Student: The target is a DUF86 domain-containing protein from Micrococcales.

Target sequence: MRLESAKLLWDASEAAKAVRTFTEDVTRDQFFADLLLRSAVERQLEVLGEALVRLRRDDLETAGRIPDLRKIIGMRNVIAHEYGDIDYETVWVVVTKYIGPLIADLDRLLAEADSPTDPIKLGSP

Starting nanobody, numbered sequentially: QVQLVESGGGSVQAGGSLRLSCAASGTTLEDFIVGWFRQAPGKEREGVAALRGLFELPYYADSVKGRFTVSLDNAKNTVYLQMNSLKPEDTALYYCAANGGFYKQHLNEEYYDYWGQGTQVTVSA

In silico complex, binder last:
Amino acid sequence: MRLESAKLLWDASEAAKAVRTFTEDVTRDQFFADLLLRSAVERQLEVLGEALVRLRRDDLETAGRIPDLRKIIGMRNVIAHEYGDIDYETVWVVVTKYIGPLIADLDRLLAEADSPTDPIKLGSP
Amino acid sequence: QVQLVESGGGSVQAGGSLRLSCAASGTTLEDFIVGWFRQAPGKEREGVAALRGLFELPYYADSVKGRFTVSLDNAKNTVYLQMNSLKPEDTALYYCAANGGFYKQHLNEEYYDYWGQGTQVTVSA
Repeated sequence: MRLESAKLLWDASEAAKAVRTFTEDVTRDQFFADLLLRSAVERQLEVLGEALVRLRRDDLETAGRIPDLRKIIGMRNVIAHEYGDIDYETVWVVVTKYIGPLIADLDRLLAEADSPTDPIKLGSP
Repeated sequence: QVQLVESGGGSVQAGGSLRLSCAASGTTLEDFIVGWFRQAPGKEREGVAALRGLFELPYYADSVKGRFTVSLDNAKNTVYLQMNSLKPEDTALYYCAANGGFYKQHLNEEYYDYWGQGTQVTVSA
């Protein structure tokens, strides 16, 4: 796996984990009532989608190893402001159904990017 | 060139069922929002159901909720409207429409760019 692809996977993983953290123990009613929360989730989904769009463009083989790639990239298009009201029902489906499995897929791919090279020893304190 | 062709219309007695089909060419319906609209004689056209194809996320007008089901067959590039428990007030010319946008207002015909010619459904008492 190329270094640039690993960086994009890391960016995607961090954004997906932020979405999971923001929505931990959040019910559907709470999500729909909380504009601040929806805005924070939107922002992270935009970051996530952009990283995966770039990955698909620059490393199609690695991108093809993410089963739900098309759904996550499609979610980025749902949250584009200049085309009207955001479909928060679709956002909620992504958060509840697709974020968890995506994190697992990204973590697996990142573990492969750290495949055996000698560990960098950090100096003793 | 996107083209939509409806079929499956006909006459049925109240309480009966029909399945409408909307076959597409020139596009992949999974990437679209597909809507079903109807126009009864002397009335304005109204949205009855829509499906966000990528997520298979359906939306229904209150008047048909629980009776109508929208679905997508990706292999045939065809959206279906299963109409059960039909009533005389369901009599109308039914249209399939497609929208590449991401707006929340899925039953608003103003957001639909591509339209079929319509198929007649007649429900007799």

Tutor: Every structure and binding effect we discuss is inferred by computation, not observed.

Student: The first round is L54W, in the binder's CDR2. L54 lies against the target's R70 and K71. What does tryptophan do there?

Tutor: Predicted affinity falls, and no reliable pose emerges. Leucine probably fits against the hydrocarbon stems of those side chains, where an indole may be too bulky. We keep the starting design.

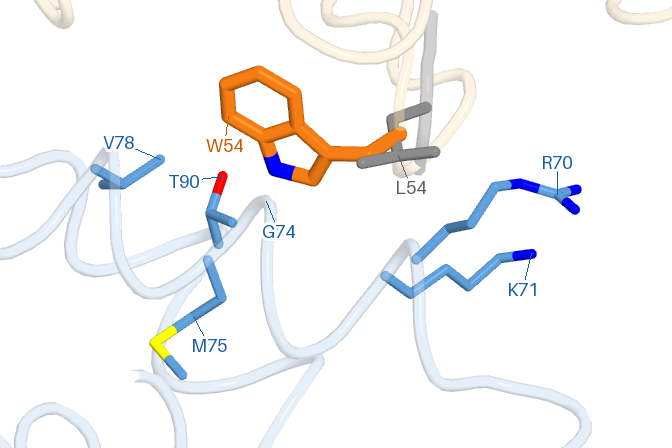
Binder edit L54W near target R70 and K71, with the old side chain gray, the new one orange and target residues blue. Throughout, dashed lines are the polar contacts of just the one model drawn; the text follows the consensus of the predictions, so the two can differ.

Student: What about F32Y with F55Y? F32, in CDR1, has no stable target contact, while F55, in CDR2, touches target K71, M75, T90 and V94.

Tutor: The pair is predicted to be beneficial and becomes the working design. Y55 retains those contacts and hydrogen-bonds to the backbone of K71. That bond is a plausible reason, since Y32 still makes no lasting contact, but the edits aren't separated.

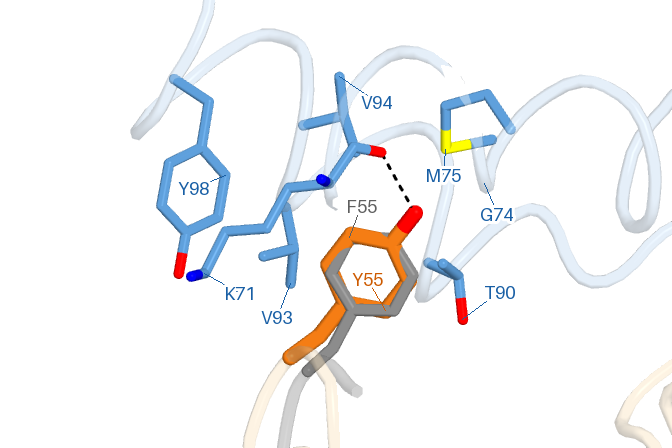
F55Y with target K71, M75, T90 and V94.

Student: Next, Y55W changes that same ring, and Y103G removes a CDR3 side chain resting on target Y83.

Tutor: This outperforms the working design in silico, so both edits carry forward. W55 keeps the K71 backbone bond and extends its reach to target G74, V78 and Y98, while G103 only grazes D85 and D87. The indole probably fills this largely hydrophobic helical patch better, though glycine may contribute.

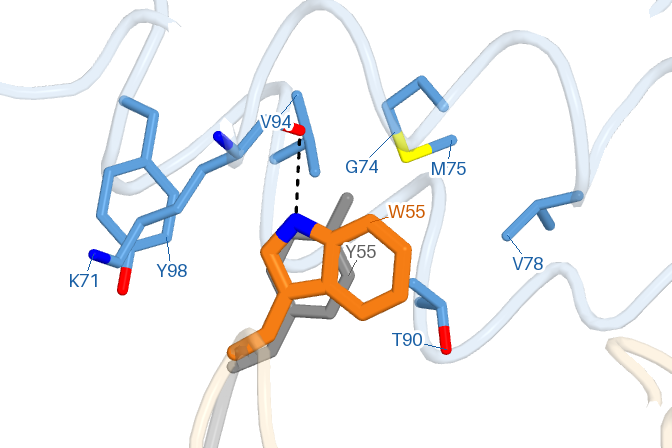
Y55W with target K71, G74, V78 and Y98.

Student: And F102L with G103F? In CDR3, F102 contacts target N77, V78 and H81, and G103 brushes D85 and D87.

Tutor: Predicted affinity falls, and neither is kept. L102 reaches only N77, and F103 finds no steady partner. Position 102 may need a ring's breadth, or 103 may tolerate bulk poorly.

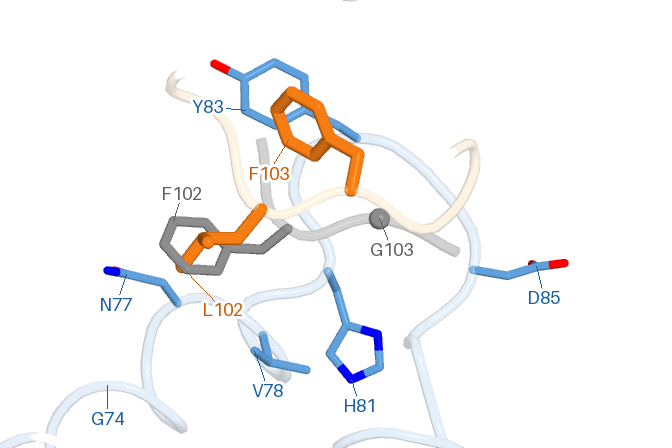
F102L and G103F with target N77, V78, H81 and Y83.

Student: Suppose E30N accompanies G103R. E30, in CDR1, forms a salt bridge with target R70, and G103 lightly touches D85 and D87.

Tutor: That is predicted to be deleterious, so we drop it. Neutral N30 merely skims R70, and the lost charge pairing is a likely cost. R103 makes slight contact with target Y83 and no salt bridge with the nearby aspartates.

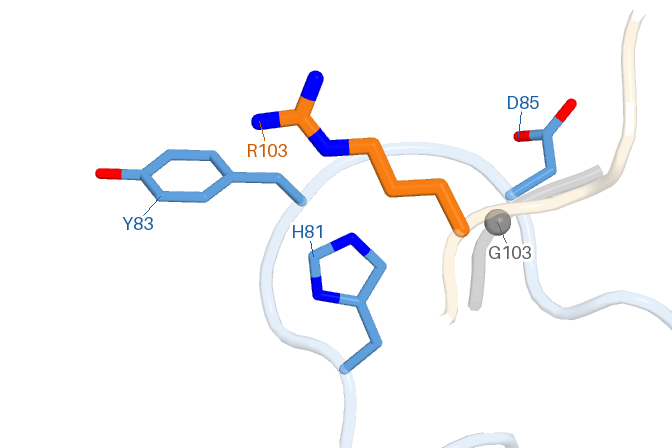
G103R with target H81, Y83 and D85.

Student: How about L57F and K104Q? L57, in CDR2, sits against target T90 and V93, and K104, in CDR3, lies along D85, I86 and D87.

Tutor: The variant underperforms in silico and is set aside. F57 touches E89 and V93 but loses T90, perhaps because the ring fits awkwardly. Q104 loses I86 and a positive charge beside acidic residues. Either edit could be responsible.

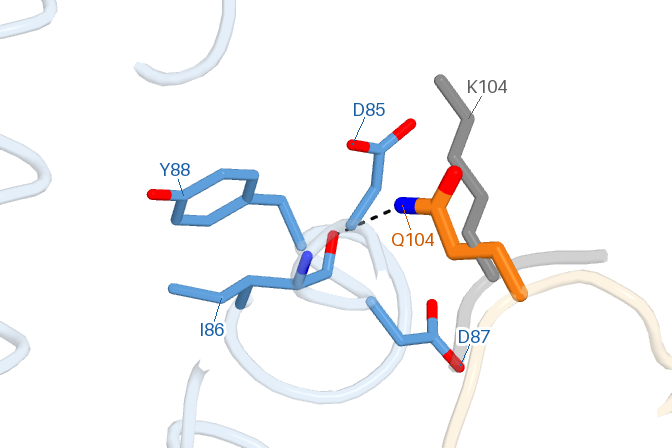
K104Q with target D85, I86 and D87.

Student: What if L54, beside target R70 and K71, is changed by L54K?

Tutor: Predicted affinity falls sharply, with no dependable pose, so leucine stays. Lysine would bring a positive charge next to positively charged target residues, making repulsion a reasonable inference.

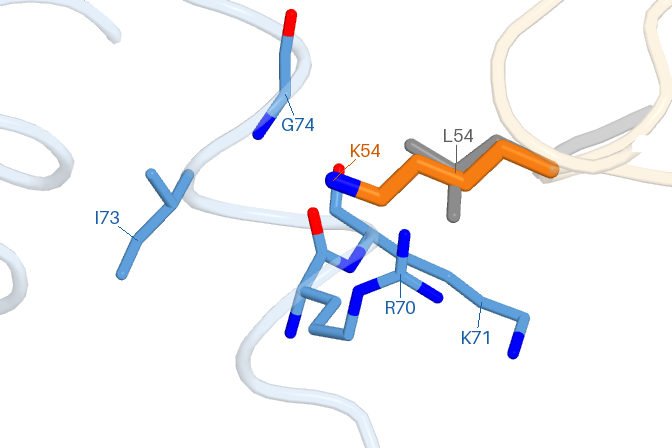
L54K, overlaid on the earlier design's pose, with target R70 and K71.

Student: Now L57V with F102Y. L57 touches target T90 and V93, and F102 touches N77, V78 and H81.

Tutor: Predicted affinity rises, and both join the working design. V57 holds T90 and V93 and adds E89, while Y102 keeps N77 and V78 but loses H81. Compact valine may sit more comfortably against the helix, but the contacts don't clearly explain the gain or show which edit supplies it.

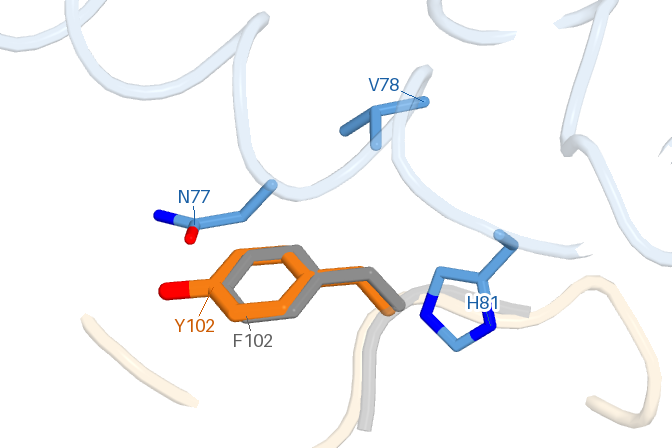
F102Y with target N77, V78 and H81.

Student: What happens with R52K and G103P? R52, in CDR2, forms a salt bridge with target D87 and leans on T90. G103 grazes H81, D85 and D87.

Tutor: They are predicted to be strongly deleterious, and we discard them. K52 keeps the salt bridge but loses T90, and P103 only brushes Y83. Binder K104 also loses its hydrogen bond to the target's G84 backbone and its packing against I86 and D87. Proline may distort CDR3, and lysine may be an incomplete substitute for arginine's broad, flat tip.

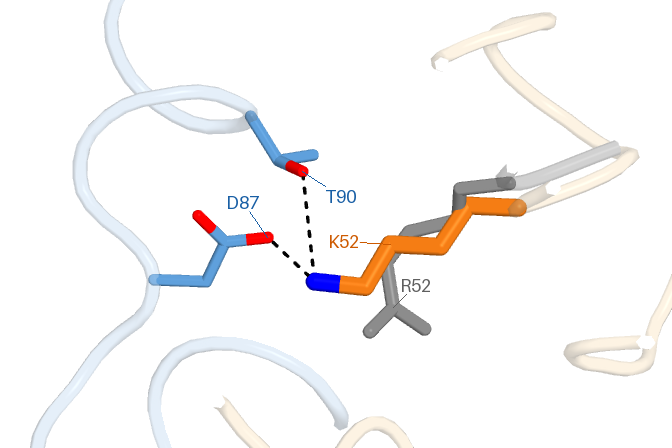
R52K with target D87 and T90.

Student: Take W55S with G103R. W55 bonds to the target's K71 backbone and covers the patch around M75, V78, V94 and Y98. G103 has only its glancing contacts.

Tutor: This underperforms badly in silico, yields no trustworthy pose and is dropped. Serine would leave that hydrophobic patch mostly uncovered. That is probably the main cost, although G103R also appeared in an earlier setback.

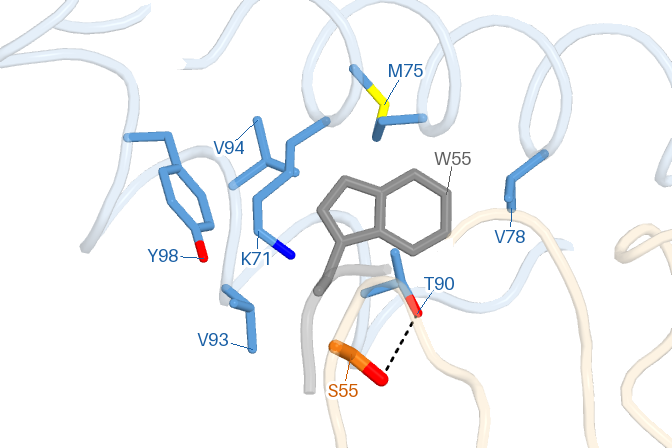
W55S with target M75, V78, V94 and Y98.

Student: And R52Y with L54M? R52 pairs with target D87 and touches T90, while L54 meets R70 and K71.

Tutor: Predicted affinity falls steeply, so the working design stands. M54 preserves leucine's contacts. Y52 still touches D87 and T90, but the salt bridge is gone, and a hydrogen bond gained between binder H106 and D87 doesn't rescue the variant. The missing charge is the likelier cause.

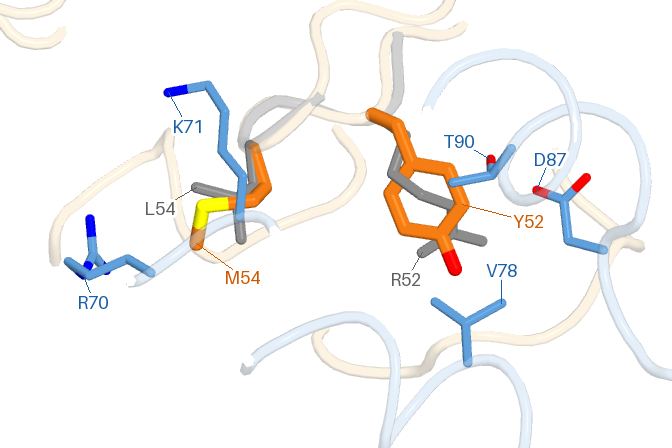
R52Y and L54M with target R70, K71, D87 and T90.

Student: What of D31P and Y59G? D31, in CDR1, forms a salt bridge with target R70. Y59, in CDR2, hydrogen-bonds to D87 and T90 and rests against E89.

Tutor: The pair is predicted to be highly deleterious and isn't kept. Neither replacement holds a steady target contact. Binder Y102 trades V78 for Y83, and K104 loses its bond to the G84 backbone. Stripping polar anchors from separate loops probably unsettles the interface, though their shares are unknown.

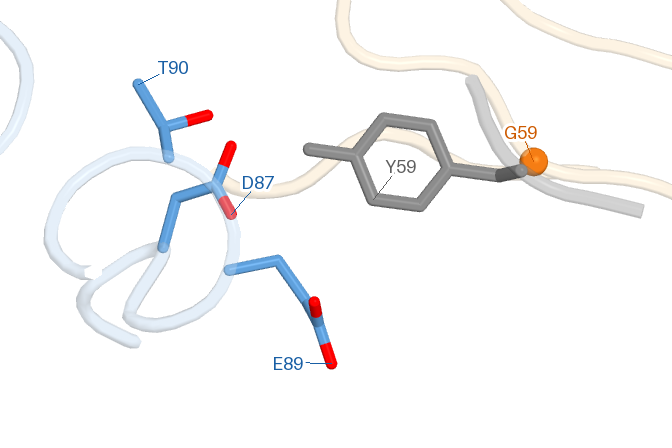
Y59G with target D87, E89 and T90.

Student: Then K104A alone. K104 hydrogen-bonds to the target's G84 backbone, bonds to D85 through its own backbone, and lies against D85, I86 and D87.

Tutor: Predicted affinity rises, and alanine enters the working design. A104 retains a backbone-to-backbone bond with D85 and touches D85 and D87, but gives up G84 and I86. The contacts don't explain the gain. Perhaps lysine is costly to immobilize and alanine supports the backbone pairing more cheaply. Since the variant with glutamine fared worse, simply removing the charge may not be enough.

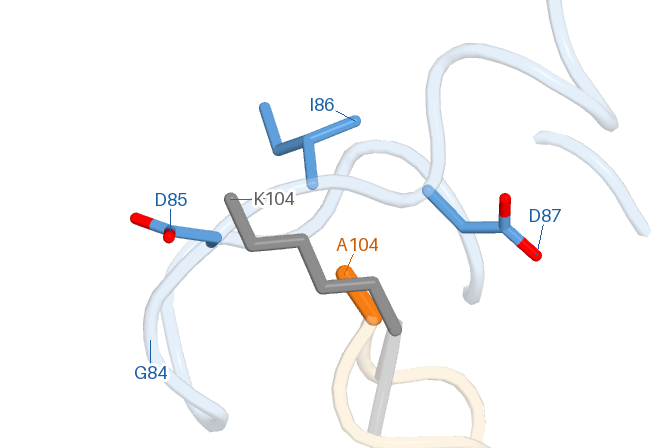
K104A with target G84, D85, I86 and D87.

Student: How do R52N and Q105P fare? R52 has its salt bridge to target D87 and its T90 contact, and Q105, in CDR3, just brushes D85.

Tutor: In silico they underperform by a wide margin, and we drop both. N52 hydrogen-bonds to T90 but loses the salt bridge, and P105 grazes D87. Binder W55 also loses Y98, Y59 its bond to T90, and Y102 its contact with V78. Arginine may help seat the whole interface, though proline could also cause these shifts.

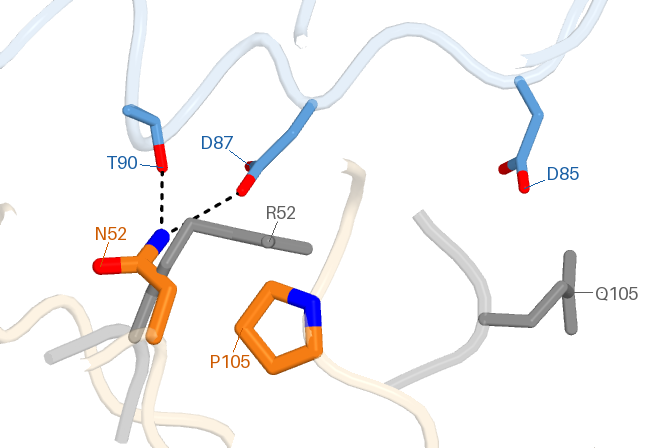
R52N and Q105P with target D85, D87 and T90.

Student: What about W55Y with G101N? W55 spans the target's helical patch, including G74 and Y98, and bonds to the K71 backbone. G101, in CDR3, has no stable contact.

Tutor: Predicted affinity falls, so neither is adopted. Y55 bonds to the backbones of K71 and M75, and binder R52 gains a hydrogen bond to T90, but the smaller ring loses G74 and Y98. Coverage seems to matter more than added bonds here, although N101, still without a steady partner, could affect loop shape.

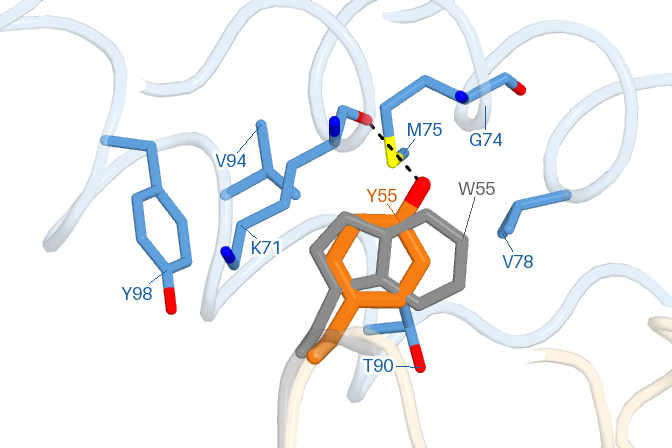
W55Y with target K71, G74, M75 and Y98.

Student: Which design is best overall?

Tutor: The working design after K104A, which carries F32Y, F55W, L57V, F102Y, Y103G and K104A relative to the start. Its predicted affinity is far higher, and its interface is modelled with confidence.

Final sequence: QVQLVESGGGSVQAGGSLRLSCAASGTTLEDYIVGWFRQAPGKEREGVAALRGLWEVPYYADSVKGRFTVSLDNAKNTVYLQMNSLKPEDTALYYCAANGGYGAQHLNEEYYDYWGQGTQVTVSA

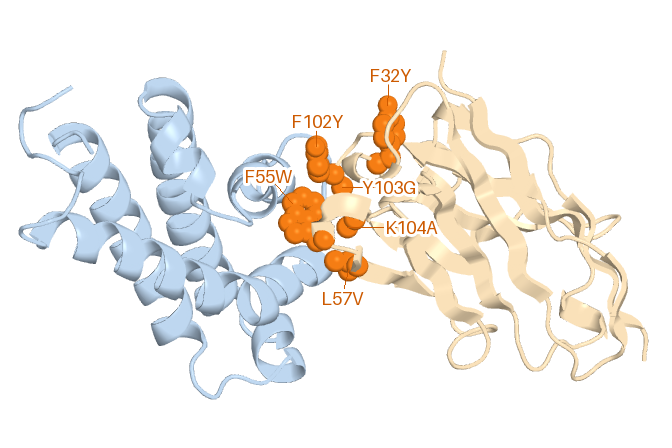
The final complex, with the target pale blue, the binder pale orange and side chains that differ from the start as orange spheres.

Student: So what does this target want from a binder?

Tutor: The predictions favor a large aromatic at binder position 55, preferably tryptophan, covering the target's M75, V78, V94 and Y98 while bonding to the K71 backbone. Around it they favor acidic residues at 30 and 31 facing R70, leucine at 54 against R70 and K71, and R52 and Y59 engaging D87 and T90. The best design also has compact valine at 57, an aromatic at 102 against N77 and V78, glycine at 103, and alanine at 104, whose backbone pairs with D85.

They disfavor bulk or positive charge at 54, shrinking 55, replacing R52, large side chains at 103, and proline at 31, 103 or 105. Only the edits at 54 and K104A stand alone, so the other preferences are inferred from paired edits.